# Fitting a nanobody to a DUF4440 protein

The starting design is a nanobody modelled against the helices and a nearby loop of a DUF4440 domain-containing protein from Bacillales. Every structure and binding effect here is a computational prediction, with no experiments behind it.

Target: MTFHFNEAVNDVEDKQLEEHILLLEKQVMEYDYQKLSSLLAEDFREFGNSGTKYTKQDQLDSVINKNSPKHNNRFSVTEFKVNMLSPDVVLATYKTLRERDLKQSLRSSIWQNNGERWQMTFHQGTPTS

Starting nanobody: QVQLQESGGGLVQAGGSLRLSCATSTHLLPFYSVAWFRQAPGKEREFVAVLRGLSGKTDYANSVKNRFTISRDNAKNTVYLQMNSLKPEDTAVYYCAASVYGANLRNEDGFDNWGQGTQVTVSS

Predicted structure:
Amino acid sequence: MTFHFNEAVNDVEDKQLEEHILLLEKQVMEYDYQKLSSLLAEDFREFGNSGTKYTKQDQLDSVINKNSPKHNNRFSVTEFKVNMLSPDVVLATYKTLRERDLKQSLRSSIWQNNGERWQMTFHQGTPTS
Amino acid sequence: QVQLQESGGGLVQAGGSLRLSCATSTHLLPFYSVAWFRQAPGKEREFVAVLRGLSGKTDYANSVKNRFTISRDNAKNTVYLQMNSLKPEDTAVYYCAASVYGANLRNEDGFDNWGQGTQVTVSS
Repeated sequence: MTFHFNEAVNDVEDKQLEEHILLLEKQVMEYDYQKLSSLLAEDFREFGNSGTKYTKQDQLDSVINKNSPKHNNRFSVTEFKVNMLSPDVVLATYKTLRERDLKQSLRSSIWQNNGERWQMTFHQGTPTS
Repeated sequence: QVQLQESGGGLVQAGGSLRLSCATSTHLLPFYSVAWFRQAPGKEREFVAVLRGLSGKTDYANSVKNRFTISRDNAKNTVYLQMNSLKPEDTAVYYCAASVYGANLRNEDGFDNWGQGTQVTVSS
């Protein structure tokens, strides 16, 4: 079985999926407990900009504590693109600008459709020079 | 935000049928789970039916199972509730609700987009 990356959205269904995944990414960035609990897979892992590893529980704990730096950040998203890795797995890639200090990062996420909903299984941020 | 607008309510005799519509403002309807809830006077809002967006699976409250059918028309961005064999206890304001989360879908807390409601009155 061979998977083909689609570097561009060519039809209505691919564009709709891209719009949906973008919506979900923005909801993850709200750092609301109920949204994170629903949108992050149980085996979620993140490699953050600082090189710190995070689990789903780490993200939920950070929302509860409100002292986490992530709680108060606002981001602008550009260059959002989705590539189908399989019918049930997508790669999202994009750039963020953190508004408080204008720091830019390249980001990637893996989303998986488990038959009931799309959940994020992996996220990585890479600071840009 | 997804806007939801219910229609199709009204007065019907017991044993009759009605079809409710929930028109949505989103072209992404297949990615949403959409549910119907109802609220009778003096009662809490209760679950009626849900259609899960990605799986297409449906689920129903026991009180309406085999009498009500939830369905979707993606071309019209609309979800329907076909209500057959109506009883006076089905009298309520019916609300549609939508969620992208896919969790807690028998509870109103699982939904963050709601319509304004449509009245269904079933006379004996």

Numbering is sequential along each chain, with no antibody scheme. CDR1 lies along a target helix, where the binder's His27, Leu28, Phe31 and Tyr32 cover the stretch from Gln16 to Leu23. From CDR2, Arg52 and Leu54 meet the target's loop around Glu116. In CDR3, Val100 rests on the target's His20 and Leu24, while Tyr101 reaches its Gln27, Lys35, Ser38 and Leu39.

Each step mutates the baseline, the best design so far, and is compared with it.

## The edges of the interface

Q: Does predicted binding rise after Phe31Tyr?

A: Yes, it rises, and Tyr31 joins the baseline. The ring still lies against the target's Gln16, Leu17 and His20, and its added hydroxyl may suit this partly polar surface. CDR3 changes too: backbone hydrogen bonds from Tyr101 and Gly102 to target Arg117 give way to one from Tyr101 to target Ser38. The gain may therefore be indirect.

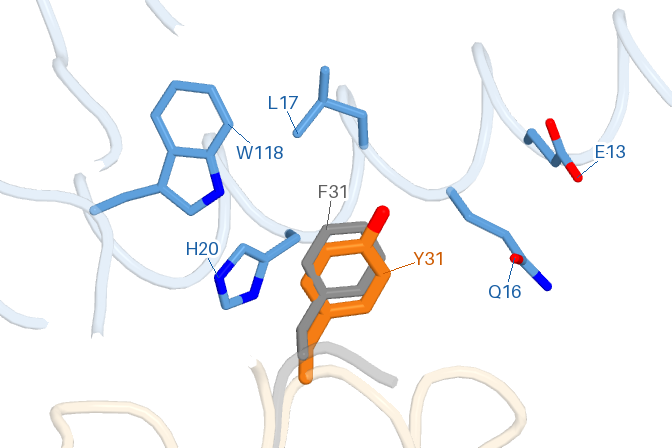
Phe31Tyr beside target Gln16, Leu17 and His20, with the old side chain gray, the new one orange and target residues blue, as in all the close-ups. Dashes in these pictures mark polar contacts in a single prediction; a bond that most other predictions lack is treated as absent in the text.

Q: Up, down, or flat: predicted binding after Gly110Trp?

A: Sharply down. This CDR3 glycine has no lasting contact with the target, whereas tryptophan reaches its Gln34, Lys35 and Ser38. Binder Tyr101 also gains a hydrogen bond to target Gln27. The added contacts don't explain the loss.

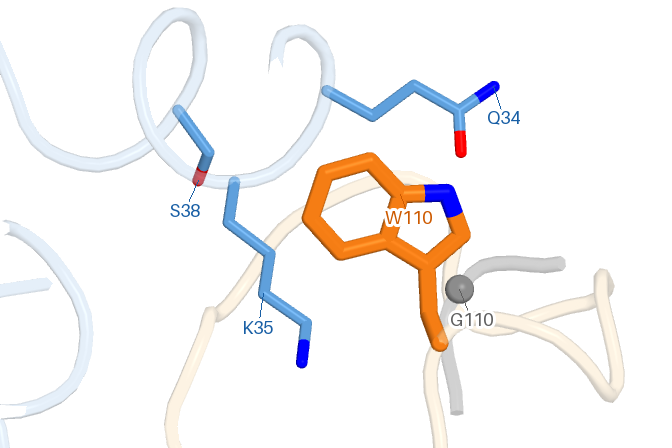
Gly110Trp with target Gln34, Lys35 and Ser38.

Q: Is Leu54Ile + Gly110Trp predicted to improve binding?

A: No, it makes binding worse. Ile54 keeps leucine's contact with target Glu116 but lets go of Arg117, and Trp110 meets target Gln34 and Ser38. The binder also loses backbone hydrogen bonds to target Gln16 and Ser38. Still, the drop is smaller than with Trp110 alone, suggesting that isoleucine helps in this setting.

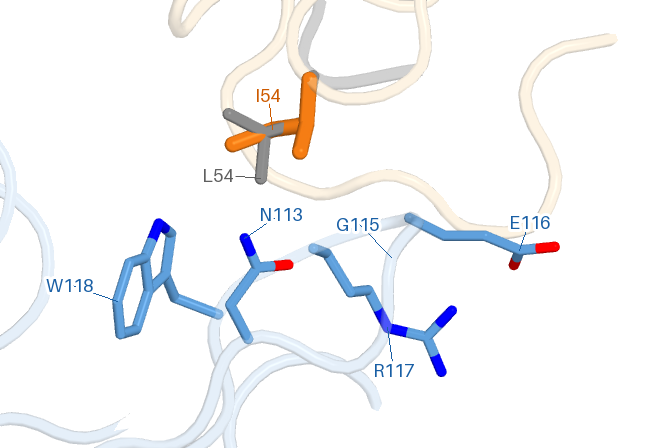
Leu54Ile with target Glu116, Arg117 and Trp118.

Q: Does modelled binding rise after Leu28Met?

A: No, it falls steeply. Leu28 in CDR1 nestles against the target's Gln16 and Glu19, and with methionine the nanobody has no reliable placement. Both side chains are hydrophobic, so leucine's compact, branched shape may be what matters.

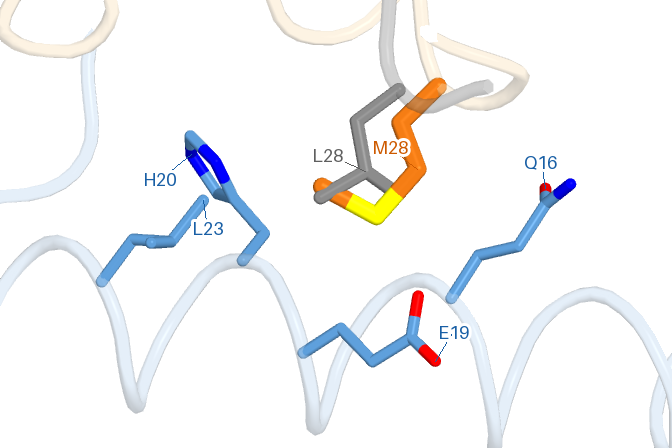
Leu28Met with target Gln16, Glu19 and His20.

## The aromatic contacts and the middle of CDR3

Q: Is predicted binding up, down, or flat after Tyr101Phe?

A: Far down. Tyr101 lies against the target's Lys35 and Leu39, with a backbone hydrogen bond to its Ser38. Phenylalanine removes only the hydroxyl, yet the model can no longer settle on a pose. The hydroxyl appears important, though the baseline's contacts don't show why.

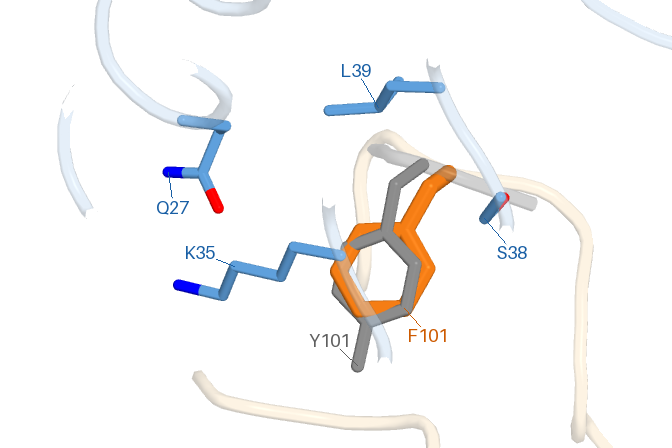
Tyr101Phe with target Lys35, Ser38 and Leu39.

Q: Does Tyr31Ala improve computed binding?

A: No, it makes binding much worse, and the docking becomes uncertain. A methyl group cannot span the target's Gln16, Leu17 and His20 as phenylalanine and tyrosine do, so CDR1 probably depends on a ring here.

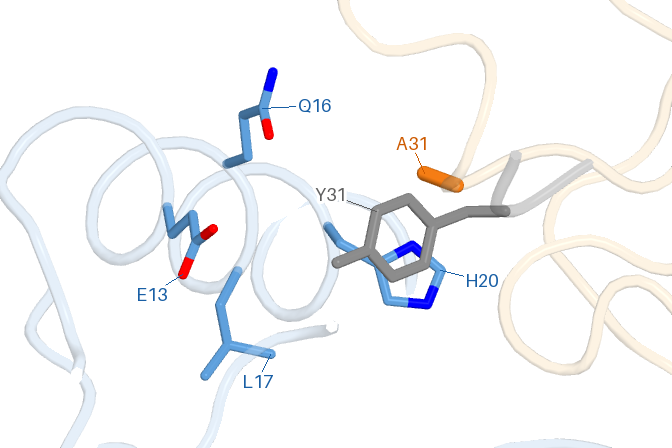
Tyr31Ala with target Gln16, Leu17 and His20.

Q: Is binding expected to rise after Ala103Asp + Gly110Trp?

A: No, it falls a long way. Where Ala103 only grazes target Ser38, aspartate hydrogen-bonds to it and forms a salt bridge with target Arg117. Trp110 again covers the target's Gln34, Lys35 and Ser38, while Tyr101 loses its backbone bond to Ser38. The attractive new charge pair does not rescue the tryptophan.

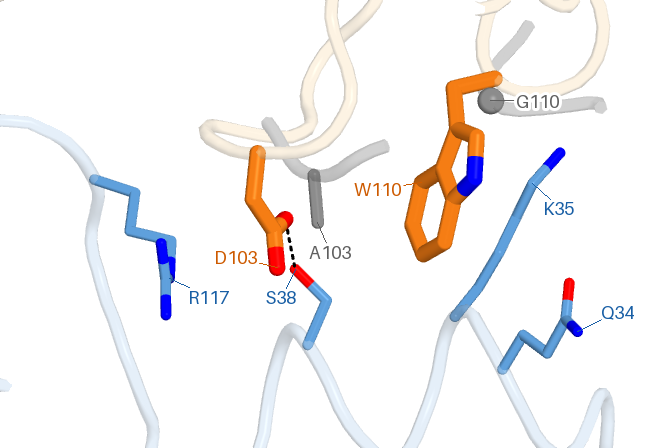
Ala103Asp + Gly110Trp with target Gln34, Lys35, Ser38 and Arg117.

Q: Up, down, or flat: modelled binding after Gly102Arg?

A: Steeply down, with no dependable pose. Gly102 just brushes the target's Ser38 and Arg117. A side chain here may crowd the interface or bend CDR3, and this one would also bring positive charge near Arg117.

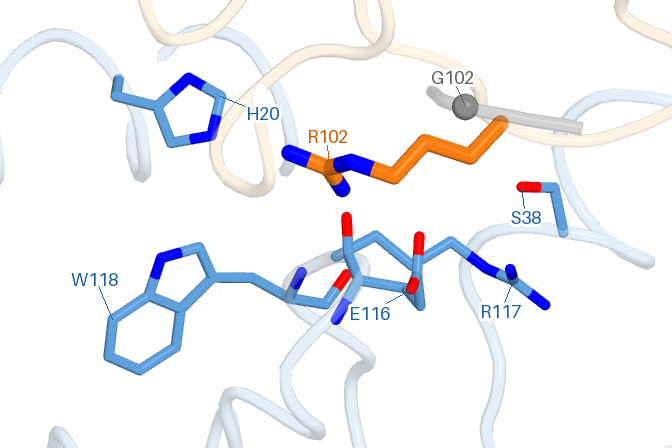
Gly102Arg overlaid on the baseline pose, near target Ser38 and Arg117.

Q: Does Leu54Ile + Ala103Asp improve predicted binding?

A: No, it makes binding far worse. Ile54 gives up target Arg117, Asp103 leans against that residue, and the nanobody shifts. Tyr101 trades its backbone bond to target Ser38 for a hydrogen bond to target Gln27, and binder Asp112 loses its salt bridge to target Lys35. Aspartate is a suspect, but it is never tested alone.

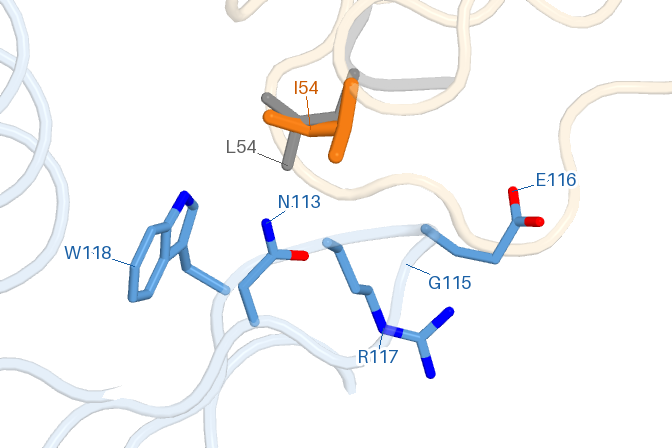
Leu54Ile with target Asn113, Glu116 and Arg117.

## The helical face and its surroundings

Q: Does computed binding rise after Val100Thr + Gly110Trp?

A: Yes, it rises, and both mutations enter the baseline. Valine touches target Leu24, while the similarly sized threonine sits against target His20 and hydrogen-bonds to target Gln27. Trp110 adds contact with the target's Gln34 and Ser38. Since Trp110 alone does badly on the same baseline, Thr100 makes the difference, plausibly through its hydroxyl. Whether the tryptophan adds anything remains open.

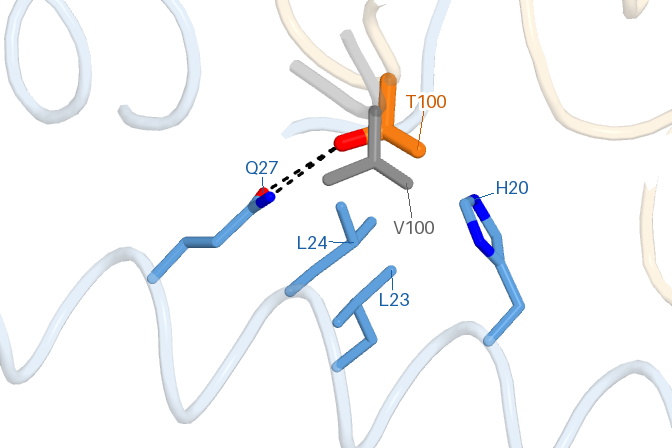
Val100Thr with target His20, Leu24 and Gln27.

Q: Up, down, or flat: expected binding after Tyr101Ser + Trp110His?

A: Far down, and the nanobody cannot be placed with confidence. Serine removes the ring lying on target Lys35 and Leu39, and histidine offers less surface to target Gln34 and Ser38. Given the Tyr101Phe result, losing tyrosine may be enough, but the two effects aren't separated.

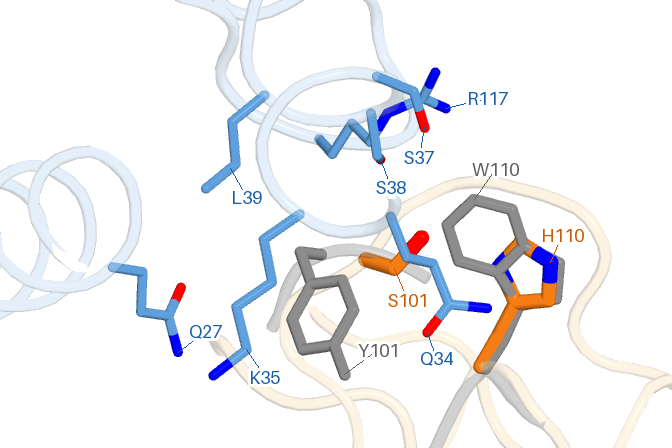
Tyr101Ser + Trp110His overlaid on the baseline pose, with target Gln34, Lys35, Ser38 and Leu39.

Q: Is Leu28Tyr + Leu54Phe predicted to improve binding?

A: No, it makes binding much worse, leaving no trustworthy pose. Leu28 fits against the target's Gln16 and Glu19, and Leu54 against its Glu116, Arg117 and Trp118. Rings may be too bulky for one or both sites.

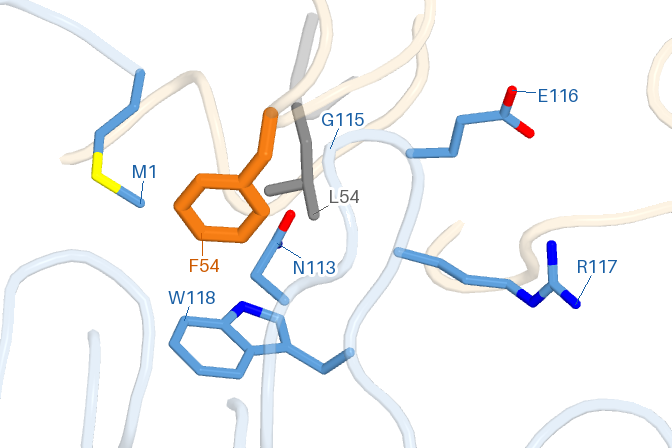
Leu54Phe with target Glu116, Arg117 and Trp118.

Q: Does modelled binding rise after Tyr101His?

A: No, it drops sharply, and the pose is again unresolved. Histidine keeps a ring and can hydrogen-bond, but it is shorter and more polar. The site by target Lys35 and Leu39 seems to need tyrosine's particular combination of reach, ring and hydroxyl.

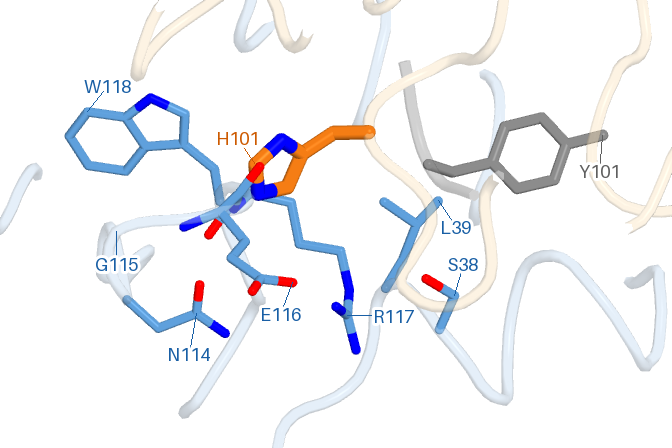
Tyr101His overlaid on the baseline pose, with target Ser38, Leu39 and Arg117.

Q: Is predicted binding up, down, or flat after Thr100Gln + Ala103Tyr?

A: Far down, with no convincing placement. Glutamine lengthens the side chain that fits between target His20 and Gln27. Tyrosine adds a large ring where alanine only skims target Ser38 and Arg117. Either could overfill the space beneath CDR3.

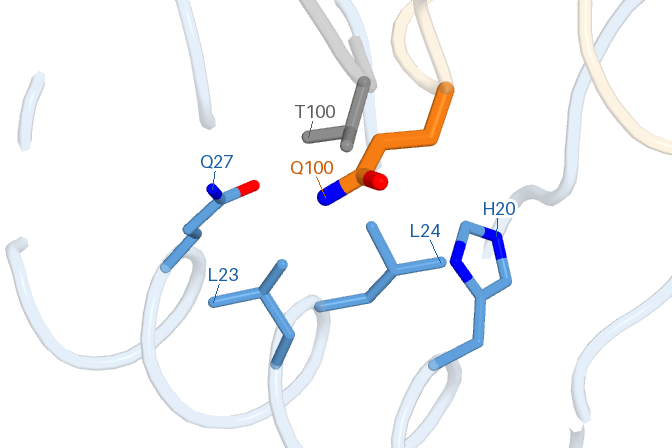
Thr100Gln with target His20, Leu23, Leu24 and Gln27.

## Around the target's Gln34, Ser38 and Arg117

Q: Does Leu54Ile + Asp109Asn improve computed binding?

A: Yes, and both mutations join the baseline. Ile54 touches only target Glu116, dropping leucine's contacts with Arg117 and Trp118. Asn109 retains aspartate's backbone hydrogen bond to target Gln34. Removing a negative charge may help against this acidic target, but the contacts offer no clear reason, and neither mutation can take sole credit.

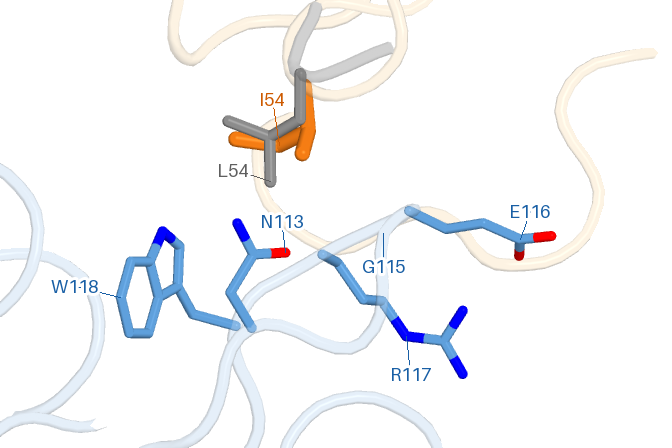
Leu54Ile with target Gly115, Glu116, Arg117 and Trp118.

Q: Is binding predicted to rise after Gly102Ala?

A: No, it falls steeply. Glycine lightly touches target Ser38, whereas alanine presses against target Arg117. With both a methyl group and arginine faring badly, the position probably needs glycine's lack of bulk or its backbone freedom.

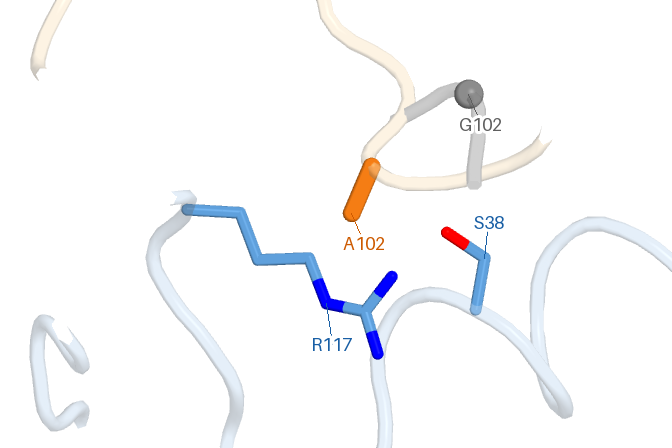
Gly102Ala with target Ser38 and Arg117.

Q: Up, down, or flat: computed binding after Pro30Gln + Gly102Ala?

A: Far down, and no reliable pose emerges. Pro30 has no consistent target contact, though it may stiffen CDR1. Ala102 again replaces the glycine beside target Ser38 and is damaging by itself, so glutamine's own effect is unclear.

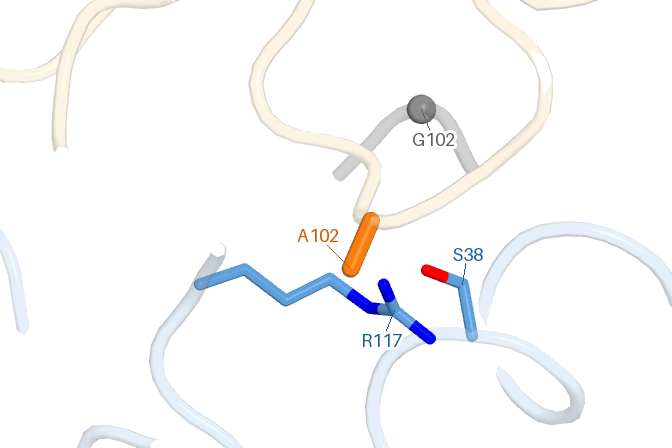
Gly102Ala overlaid on the baseline pose, with target Ser38 and Arg117.

## What this target wants

The best design carries Phe31Tyr + Leu54Ile + Val100Thr + Asp109Asn + Gly110Trp. It has a confidently modelled interface and is predicted to bind far better than the start.

Final nanobody: QVQLQESGGGLVQAGGSLRLSCATSTHLLPYYSVAWFRQAPGKEREFVAVLRGISGKTDYANSVKNRFTISRDNAKNTVYLQMNSLKPEDTAVYYCAASTYGANLRNENWFDNWGQGTQVTVSS

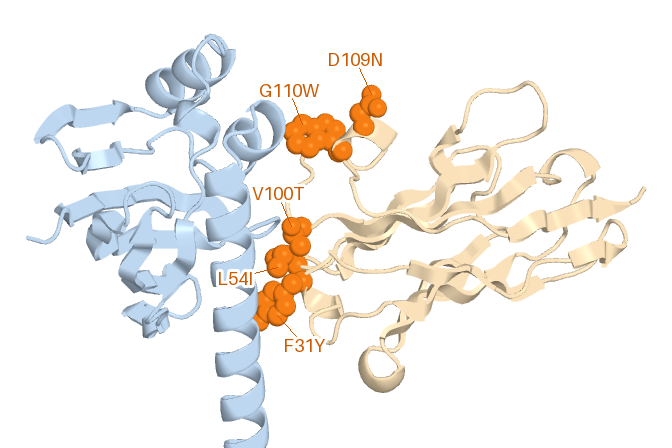
The final complex, with the target pale blue, the binder pale orange and side chains that differ from the start as orange spheres.

Along the target helix from Gln16 to His20, the predictions favor binder Leu28 and a ring at 31, preferably tyrosine, with His27 hydrogen-bonding to target Glu19.

In CDR3, they favor tyrosine at 101 against target Lys35 and Leu39, glycine at 102, and a small hydrogen-bonding threonine at 100 facing target Gln27. Trp110 covers target Gln34 and Ser38, but appears in an improved design only alongside Thr100. Binder Asp112 supplies a salt bridge to target Lys35. Ile54 by target Glu116 and Asn109 by target Gln34 are favored as a pair.

The predictions argue against replacing binder Leu28, Tyr101 or Gly102, even conservatively, and against stripping the ring from 31. Larger residues at 103 also fare poorly, though they are tried only in combinations. Above all, extra contacts near the target's Ser38 and Arg117 do not by themselves mean better predicted binding.